The target is a protein from Clostridia that contains a 4'-phosphopantetheinyl transferase domain. Its binding site lies mainly near the N-terminus, where a strand, a loop and a helix offer a mixture of hydrophobic side chains, charged groups and backbone atoms available for hydrogen bonding.

Target sequence: MIYTCTLKIQTYEIHSNISHLLGQKLLTYALQEEKSIKYRDEPLTLNPWGKPSLKNHPNIHFNISHSFNCIACVISDTYAVGIDVEKIRIFNPYAAKKVCTTEEIKKIYSSSNPDRVFFKFWTLKESYIKAIGKGLSHPMKDINFEIYPDGQILSNLSECRFHLIEDTNEFITAVCYLNI

Starting binder, a 94-residue minibinder: MTDAERREAYERLLRRLQRRAARRGMSPRQVEMAAVALEFDRAKVNRSGPGGAVRVFDLDPGQEGIDDLSDDELDAALDEVEDFAAKFGFDDDN

A model of the two together, with the target as the first chain:
Amino acid sequence: MIYTCTLKIQTYEIHSNISHLLGQKLLTYALQEEKSIKYRDEPLTLNPWGKPSLKNHPNIHFNISHSFNCIACVISDTYAVGIDVEKIRIFNPYAAKKVCTTEEIKKIYSSSNPDRVFFKFWTLKESYIKAIGKGLSHPMKDINFEIYPDGQILSNLSECRFHLIEDTNEFITAVCYLNI
Amino acid sequence: MTDAERREAYERLLRRLQRRAARRGMSPRQVEMAAVALEFDRAKVNRSGPGGAVRVFDLDPGQEGIDDLSDDELDAALDEVEDFAAKFGFDDDN
Repeated sequence: MIYTCTLKIQTYEIHSNISHLLGQKLLTYALQEEKSIKYRDEPLTLNPWGKPSLKNHPNIHFNISHSFNCIACVISDTYAVGIDVEKIRIFNPYAAKKVCTTEEIKKIYSSSNPDRVFFKFWTLKESYIKAIGKGLSHPMKDINFEIYPDGQILSNLSECRFHLIEDTNEFITAVCYLNI
Repeated sequence: MTDAERREAYERLLRRLQRRAARRGMSPRQVEMAAVALEFDRAKVNRSGPGGAVRVFDLDPGQEGIDDLSDDELDAALDEVEDFAAKFGFDDDN
């Protein structure tokens, strides 16, 4: 299940301690709703790359992301998961060149909303990297996405399912469900 | 509620929290954390599945009653920030 929250009072970039607290609150809410787990008392463990997991519930996978005033969380008991949320803004062309394939760059610059299309590709790639849980060990340029008007997402990653959430004009959220 | 009214209500909340936080020796950043935590408790949370189904939760219908928060609710938010700092550490960037 995917949980998102956008704070109305806070519209600017949030300090890291604040975003960490909000991520913990959203995870607390989501674990109570989905699993009836009182997360407050749950010990965490970190993998060698810093991805947290529930020490007493190793089969419950979660991931958290924030961007500006938006917090996102995903929970699964079946798949390893990654989530990335980004505020749509003027994208960095150097980042696109480094991260996107030639075909993805073509889609970005042929779109009527290049910033939105860039952040669709960016969040999809980030969601995979976070699901793997090994930081930047996989070059994002080796990941290829095709996004169709009906919402279908194809990739060169056979072990994954991807999901885009575009329920606002301000944020793109991508989720990766990874077979483990 | 207008954006100006929302901002004014938030600033009133910050002042109430600051007065209580001063008795605890808490920093301005910790006061801000408590205010944002209280905003989260009143925020709209969206829930969806892998199939794209969207389910909208309204935990609290916006800013109504921000001035009606009790002293106990303010103290609970400050307690939460202190508990968070104890569990995860705190980098007060001053």

Every structure and every effect on binding described here is a computer prediction, not a measurement.

In the starting design, binder helix 2 lays M33, V36, A37 and F40 against the target helix, and its D41 forms a salt bridge with target K25. Binder helix 3 adds F84 and F88 beside target H20, while binder strand 1 pairs with the backbone of target I2 and T4. We compare each mutant with the parent, meaning the best design so far. All edits are in the binder.

F40Y is predicted to be a neutral change. In helix 2, the phenylalanine rests against target C5, L7, L22, K25 and L26, and tyrosine keeps the same neighbours. The patch seems to tolerate the added hydroxyl without rewarding it, so F40 stays.

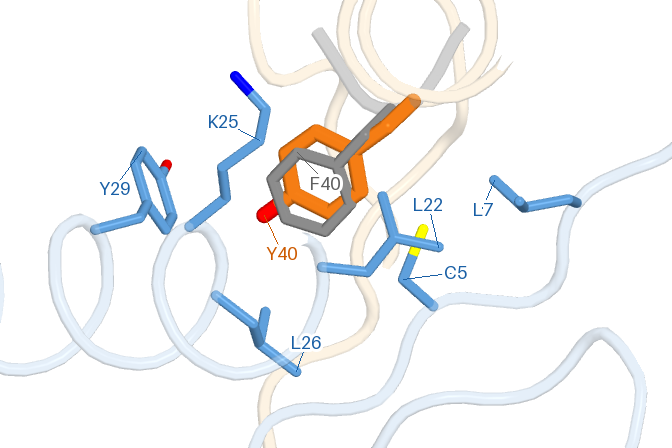
F40Y, with the old side chain in gray, the new one in orange, and target C5, L7, L22, K25, L26 and Y29 in blue. Dashes in these pictures mark polar contacts in a single prediction; the discussion ignores those that don't recur across predictions.

With I66V, the binder is expected to hold the target much as before. This loop isoleucine only grazes target I9, and the shorter valine makes no lasting contact. There is apparently little to lose here, and the parent is unchanged.

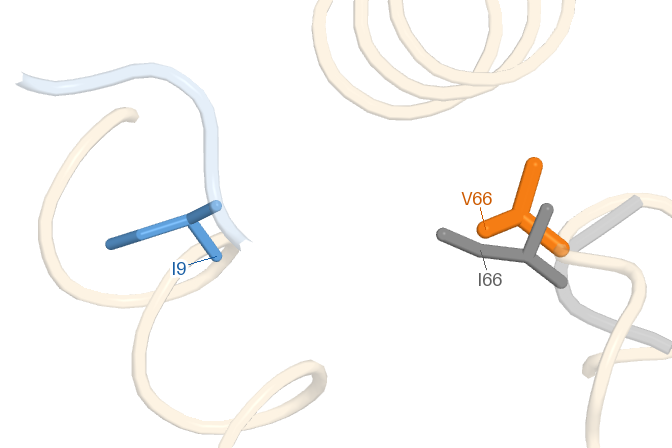
I66V beside target I9.

For L59F, the predicted direction of binding is upward. Leucine in strand 2 leans on target Y29, whereas phenylalanine finds no stable partner on the target, so the contacts do not explain the gain. This mutant becomes the parent.

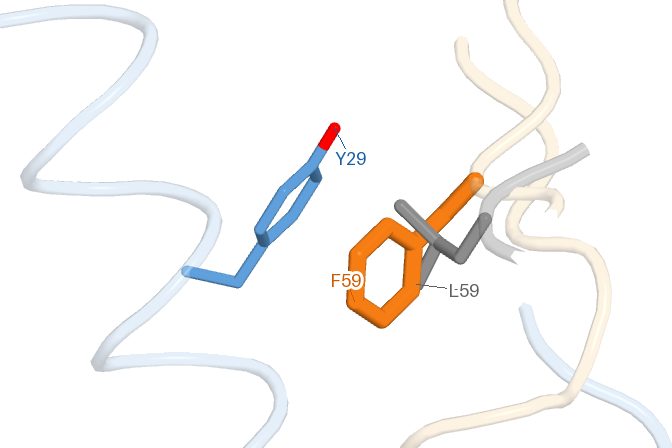
L59F with target Y29.

V56Y probably makes no difference to modelled binding. Neither valine nor tyrosine at this strand 2 position settles against the target. Elsewhere, the salt bridge from binder D83 to target R40 disappears at no evident cost. The edit is not kept.

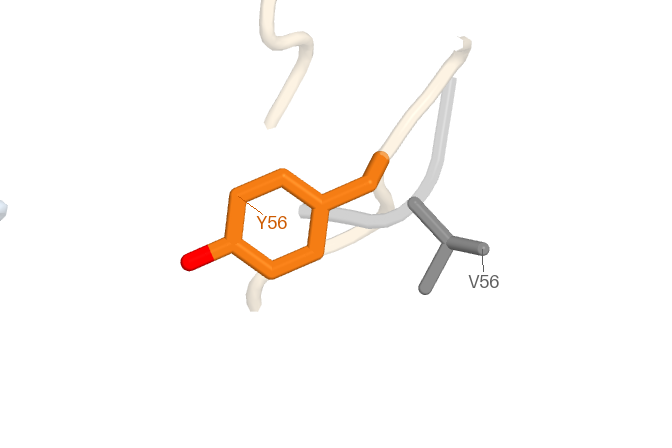
V56Y, with no target residue close enough to be drawn.

With R29K, predicted binding stays about where it is. Arginine in helix 2 lies against target H15, while lysine keeps the positive charge but only brushes the histidine. That suggests a minor contact, and the parent retains R29.

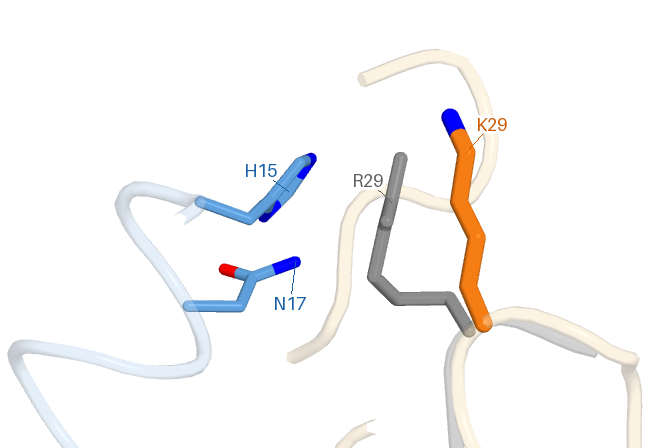
R29K near target H15 and N17.

E39S moves computed binding upward and is carried forward. The helix 2 glutamate sits against target L7 and I9 and hydrogen-bonds to the backbone of target K8 and I9. Serine keeps none of this, and the binder shifts its pose. Binder S48 gains a hydrogen bond to target D167, and binder V54 meets target I2 and I165. Meanwhile, binder Y10 and V36 let go of target Q10, and binder M33 leaves target I18.

Why might giving up hydrogen bonds help? A carboxylate pays heavily for shedding water beside hydrophobic groups, and its bonds may not repay that cost. Removing it may also free the binder to sit more comfortably. In this new parent, binder F59 lies against target L7 and L22.

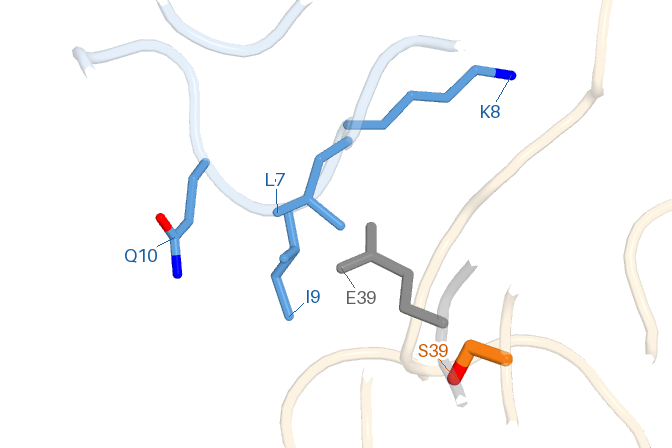
E39S with target L7, K8, I9 and Q10.

Y10V+F59H is predicted to be a far worse binder. In helix 1, valine loses the tyrosine's contact with target I9. In strand 2, histidine leaves target L7 and L22 for target Y29, and the binder's links to target I165, D167 and K8 also lapse. A polar ring plausibly suits the two leucines poorly, but we cannot divide the blame between simultaneous edits. Neither is kept.

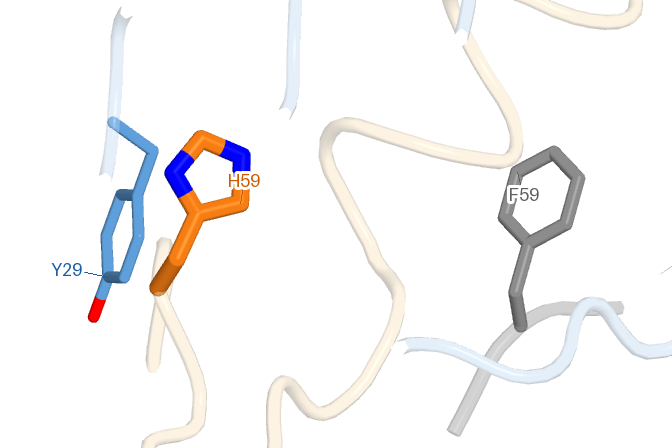
F59H near target Y29, with the old binder laid onto the new pose.

With F88D, the binder is expected to bind less avidly. The helix 3 phenylalanine covers target H20 and Q24, whereas aspartate holds on to neither. Binder F90 moves from target N17 to target Q24 and L44, evidently without making up the loss. A small, charged side chain seems a poor substitute for a broad ring here, and F88 stays.

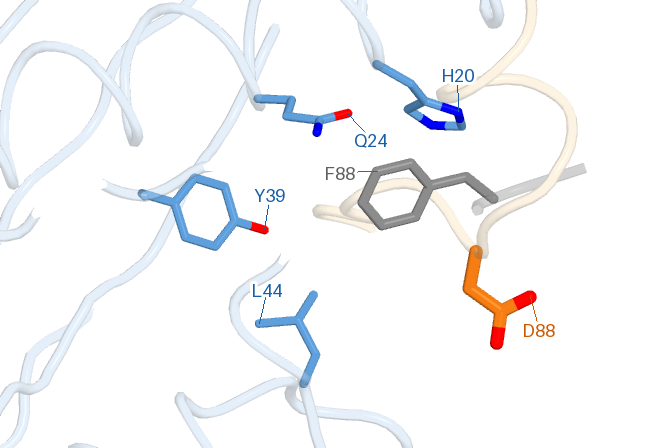
F88D with target H20, Q24, Y39 and L44.

For R29S+V36E, the predicted direction is downward. Serine gives up target H15. Valine at binder position 36 touches target I18 and L22, but glutamate keeps only I18, and binder F59 loses target L22 as well. Placing a charge on this hydrophobic patch is a likely cause, although the pair does not isolate it. The parent stands.

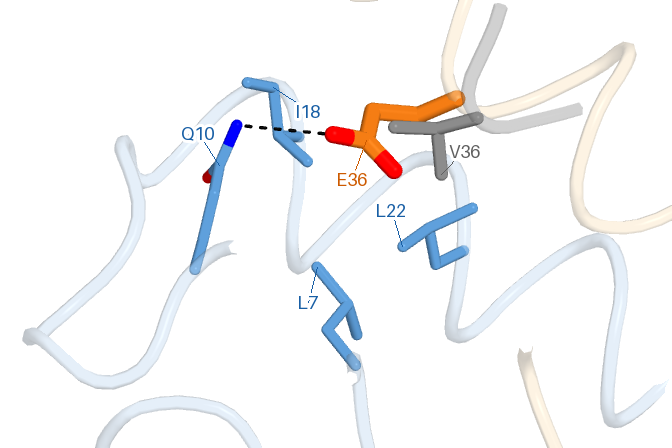
V36E among target L7, Q10, I18 and L22.

S39L+F59L is probably a better binder, according to the prediction, and becomes the parent. Where serine has no lasting contact, L39 lightly touches target L7. The restored L59 keeps the phenylalanine's contacts with target L7 and L22 and adds backbone hydrogen bonds to target T6 and K8. Binder F57 also gains a backbone bond to target T6, so strand 2 runs along the target strand as in a shared β-sheet. This pairing may outweigh the new approach of binder R6 to the like-charged target K8. The comparison alone cannot credit either edit.

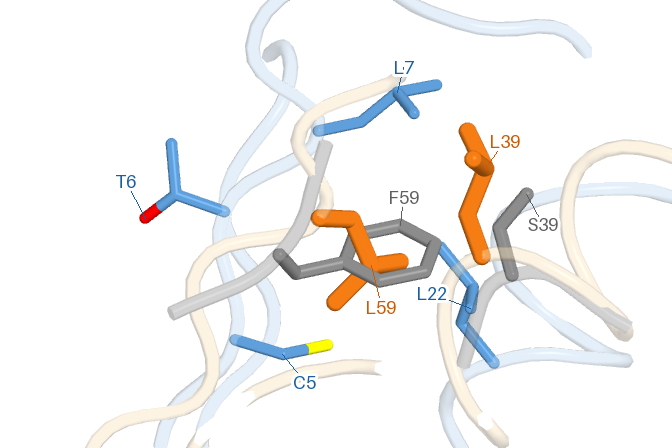
S39L+F59L with target C5, T6, L7 and L22.

With V56H+D91Y, the modelled binder may well bind just as before. Valine only skims target T4, while histidine lies along target T4, C5 and T6 and hydrogen-bonds to both threonines. In the binder's C-terminal loop, tyrosine keeps the aspartate's backbone bond to target N17 and adds packing there. Extra contacts need not pay, perhaps because new hydrogen bonds merely replace those made with water. Neither edit is carried forward.

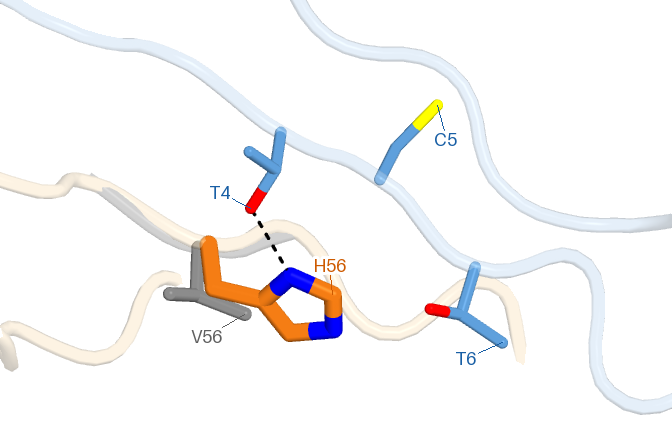
V56H beside target T4, C5 and T6.

F57S sends predicted binding sharply downward. The strand 2 phenylalanine does two jobs: its backbone pairs with target T4 and T6, and its ring nestles against target C5, L26 and Y29. Serine does neither, and the pose shifts, with binder V45 and R47 taking up target contacts they have in the starting design. Since serine has the same backbone groups, we can infer that the ring helps hold the strand in position to pair. F57 stays.

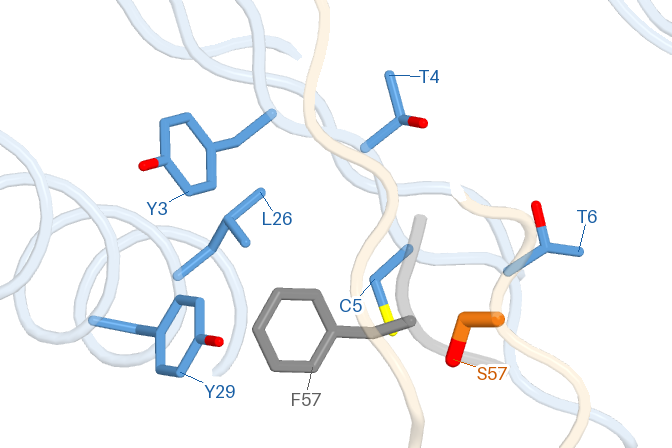
F57S with target Y3, T4, C5, T6, L26 and Y29.

R29G comes out of the calculation as a roughly neutral change. Glycine removes the side chain altogether, and with it the contact with target H15. Together with R29K, this suggests that the arginine contributes little, and it points to V36E as the likelier liability in R29S+V36E. The parent is unchanged.

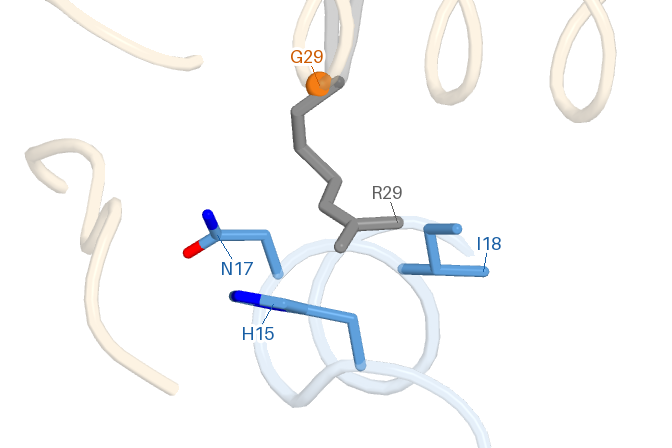
R29G near target H15, N17 and I18.

With L39D, the binder is predicted to bind far less avidly. In place of the leucine's light touch on target L7, aspartate lies against target I9 and hydrogen-bonds to its backbone. The pose shifts: binder R6 leaves target K8, and binder F40 replaces binder V36 on target L7. Aspartate thus behaves much like the starting glutamate. Either acid may tether helix 2 to the target loop at the expense of strand 2 pairing. L39 stays.

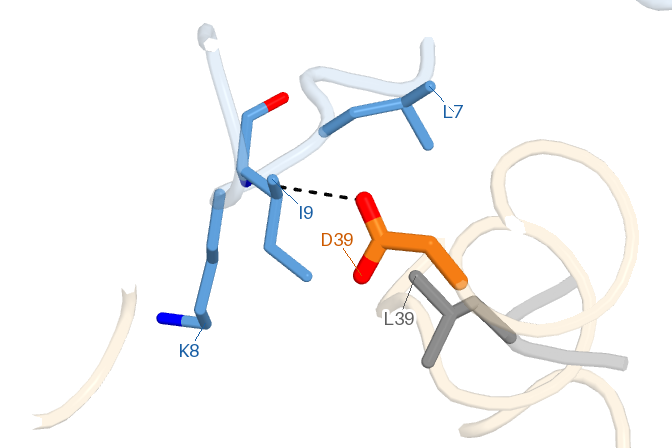
L39D with target L7, K8 and I9.

For Y10M, computed binding shows no clear movement either way. Methionine in helix 1 rests on target I9 just as tyrosine does, so a flexible hydrophobic chain seems able to stand in for the ring. The parent keeps Y10.

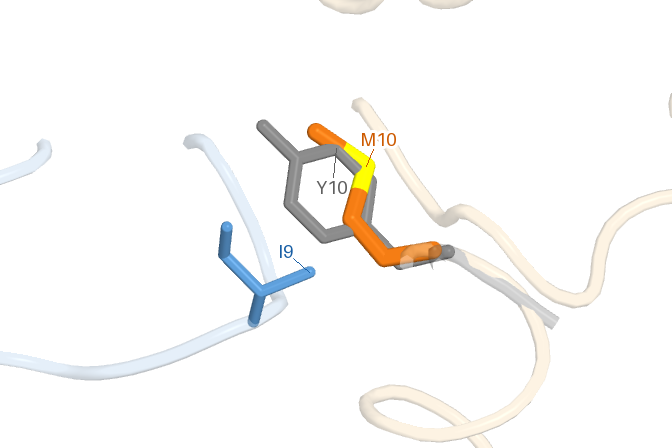
Y10M beside target I9.

The best design overall is the parent produced by S39L+F59L: MTDAERREAYERLLRRLQRRAARRGMSPRQVEMAAVALLFDRAKVNRSGPGGAVRVFDLDPGQEGIDDLSDDELDAALDEVEDFAAKFGFDDDN

Because position 59 returns to leucine, this design differs from the start only by E39L. That single substitution gives far better predicted binding, with a confidently modelled interface in which binder strand 2 replaces strand 1 as the partner of the target strand.

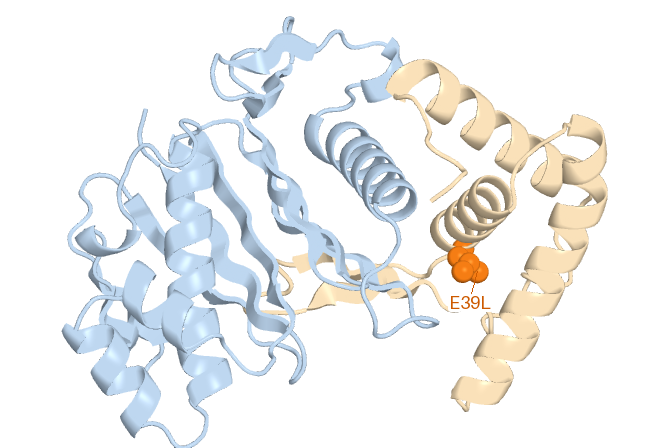
The whole final complex, with the target in pale blue, the binder in pale orange and the E39L side chain as orange spheres.

What, then, does this target want? The predictions favor a binder strand that pairs, through R55, F57 and L59, with the target backbone from I2 to K8. They favor a large hydrophobic anchor at binder position 57, here phenylalanine, and a hydrophobic residue such as leucine at 59. Against the target helix, they favor nonpolar V36 and aromatic rings at binder positions 40 and 88, with binder D41 and E80 pairing with target K25 in the best design. Binder position 10 accepts tyrosine or methionine, and positions 29, 56, 66 and 91 tolerate the changes seen in the neutral mutants.

Above all, the predictions favor an uncharged residue at binder position 39, even one that hardly meets the target. They argue against an acid there or at 88, probably also at 36, and against shrinking F57 to a small polar side chain.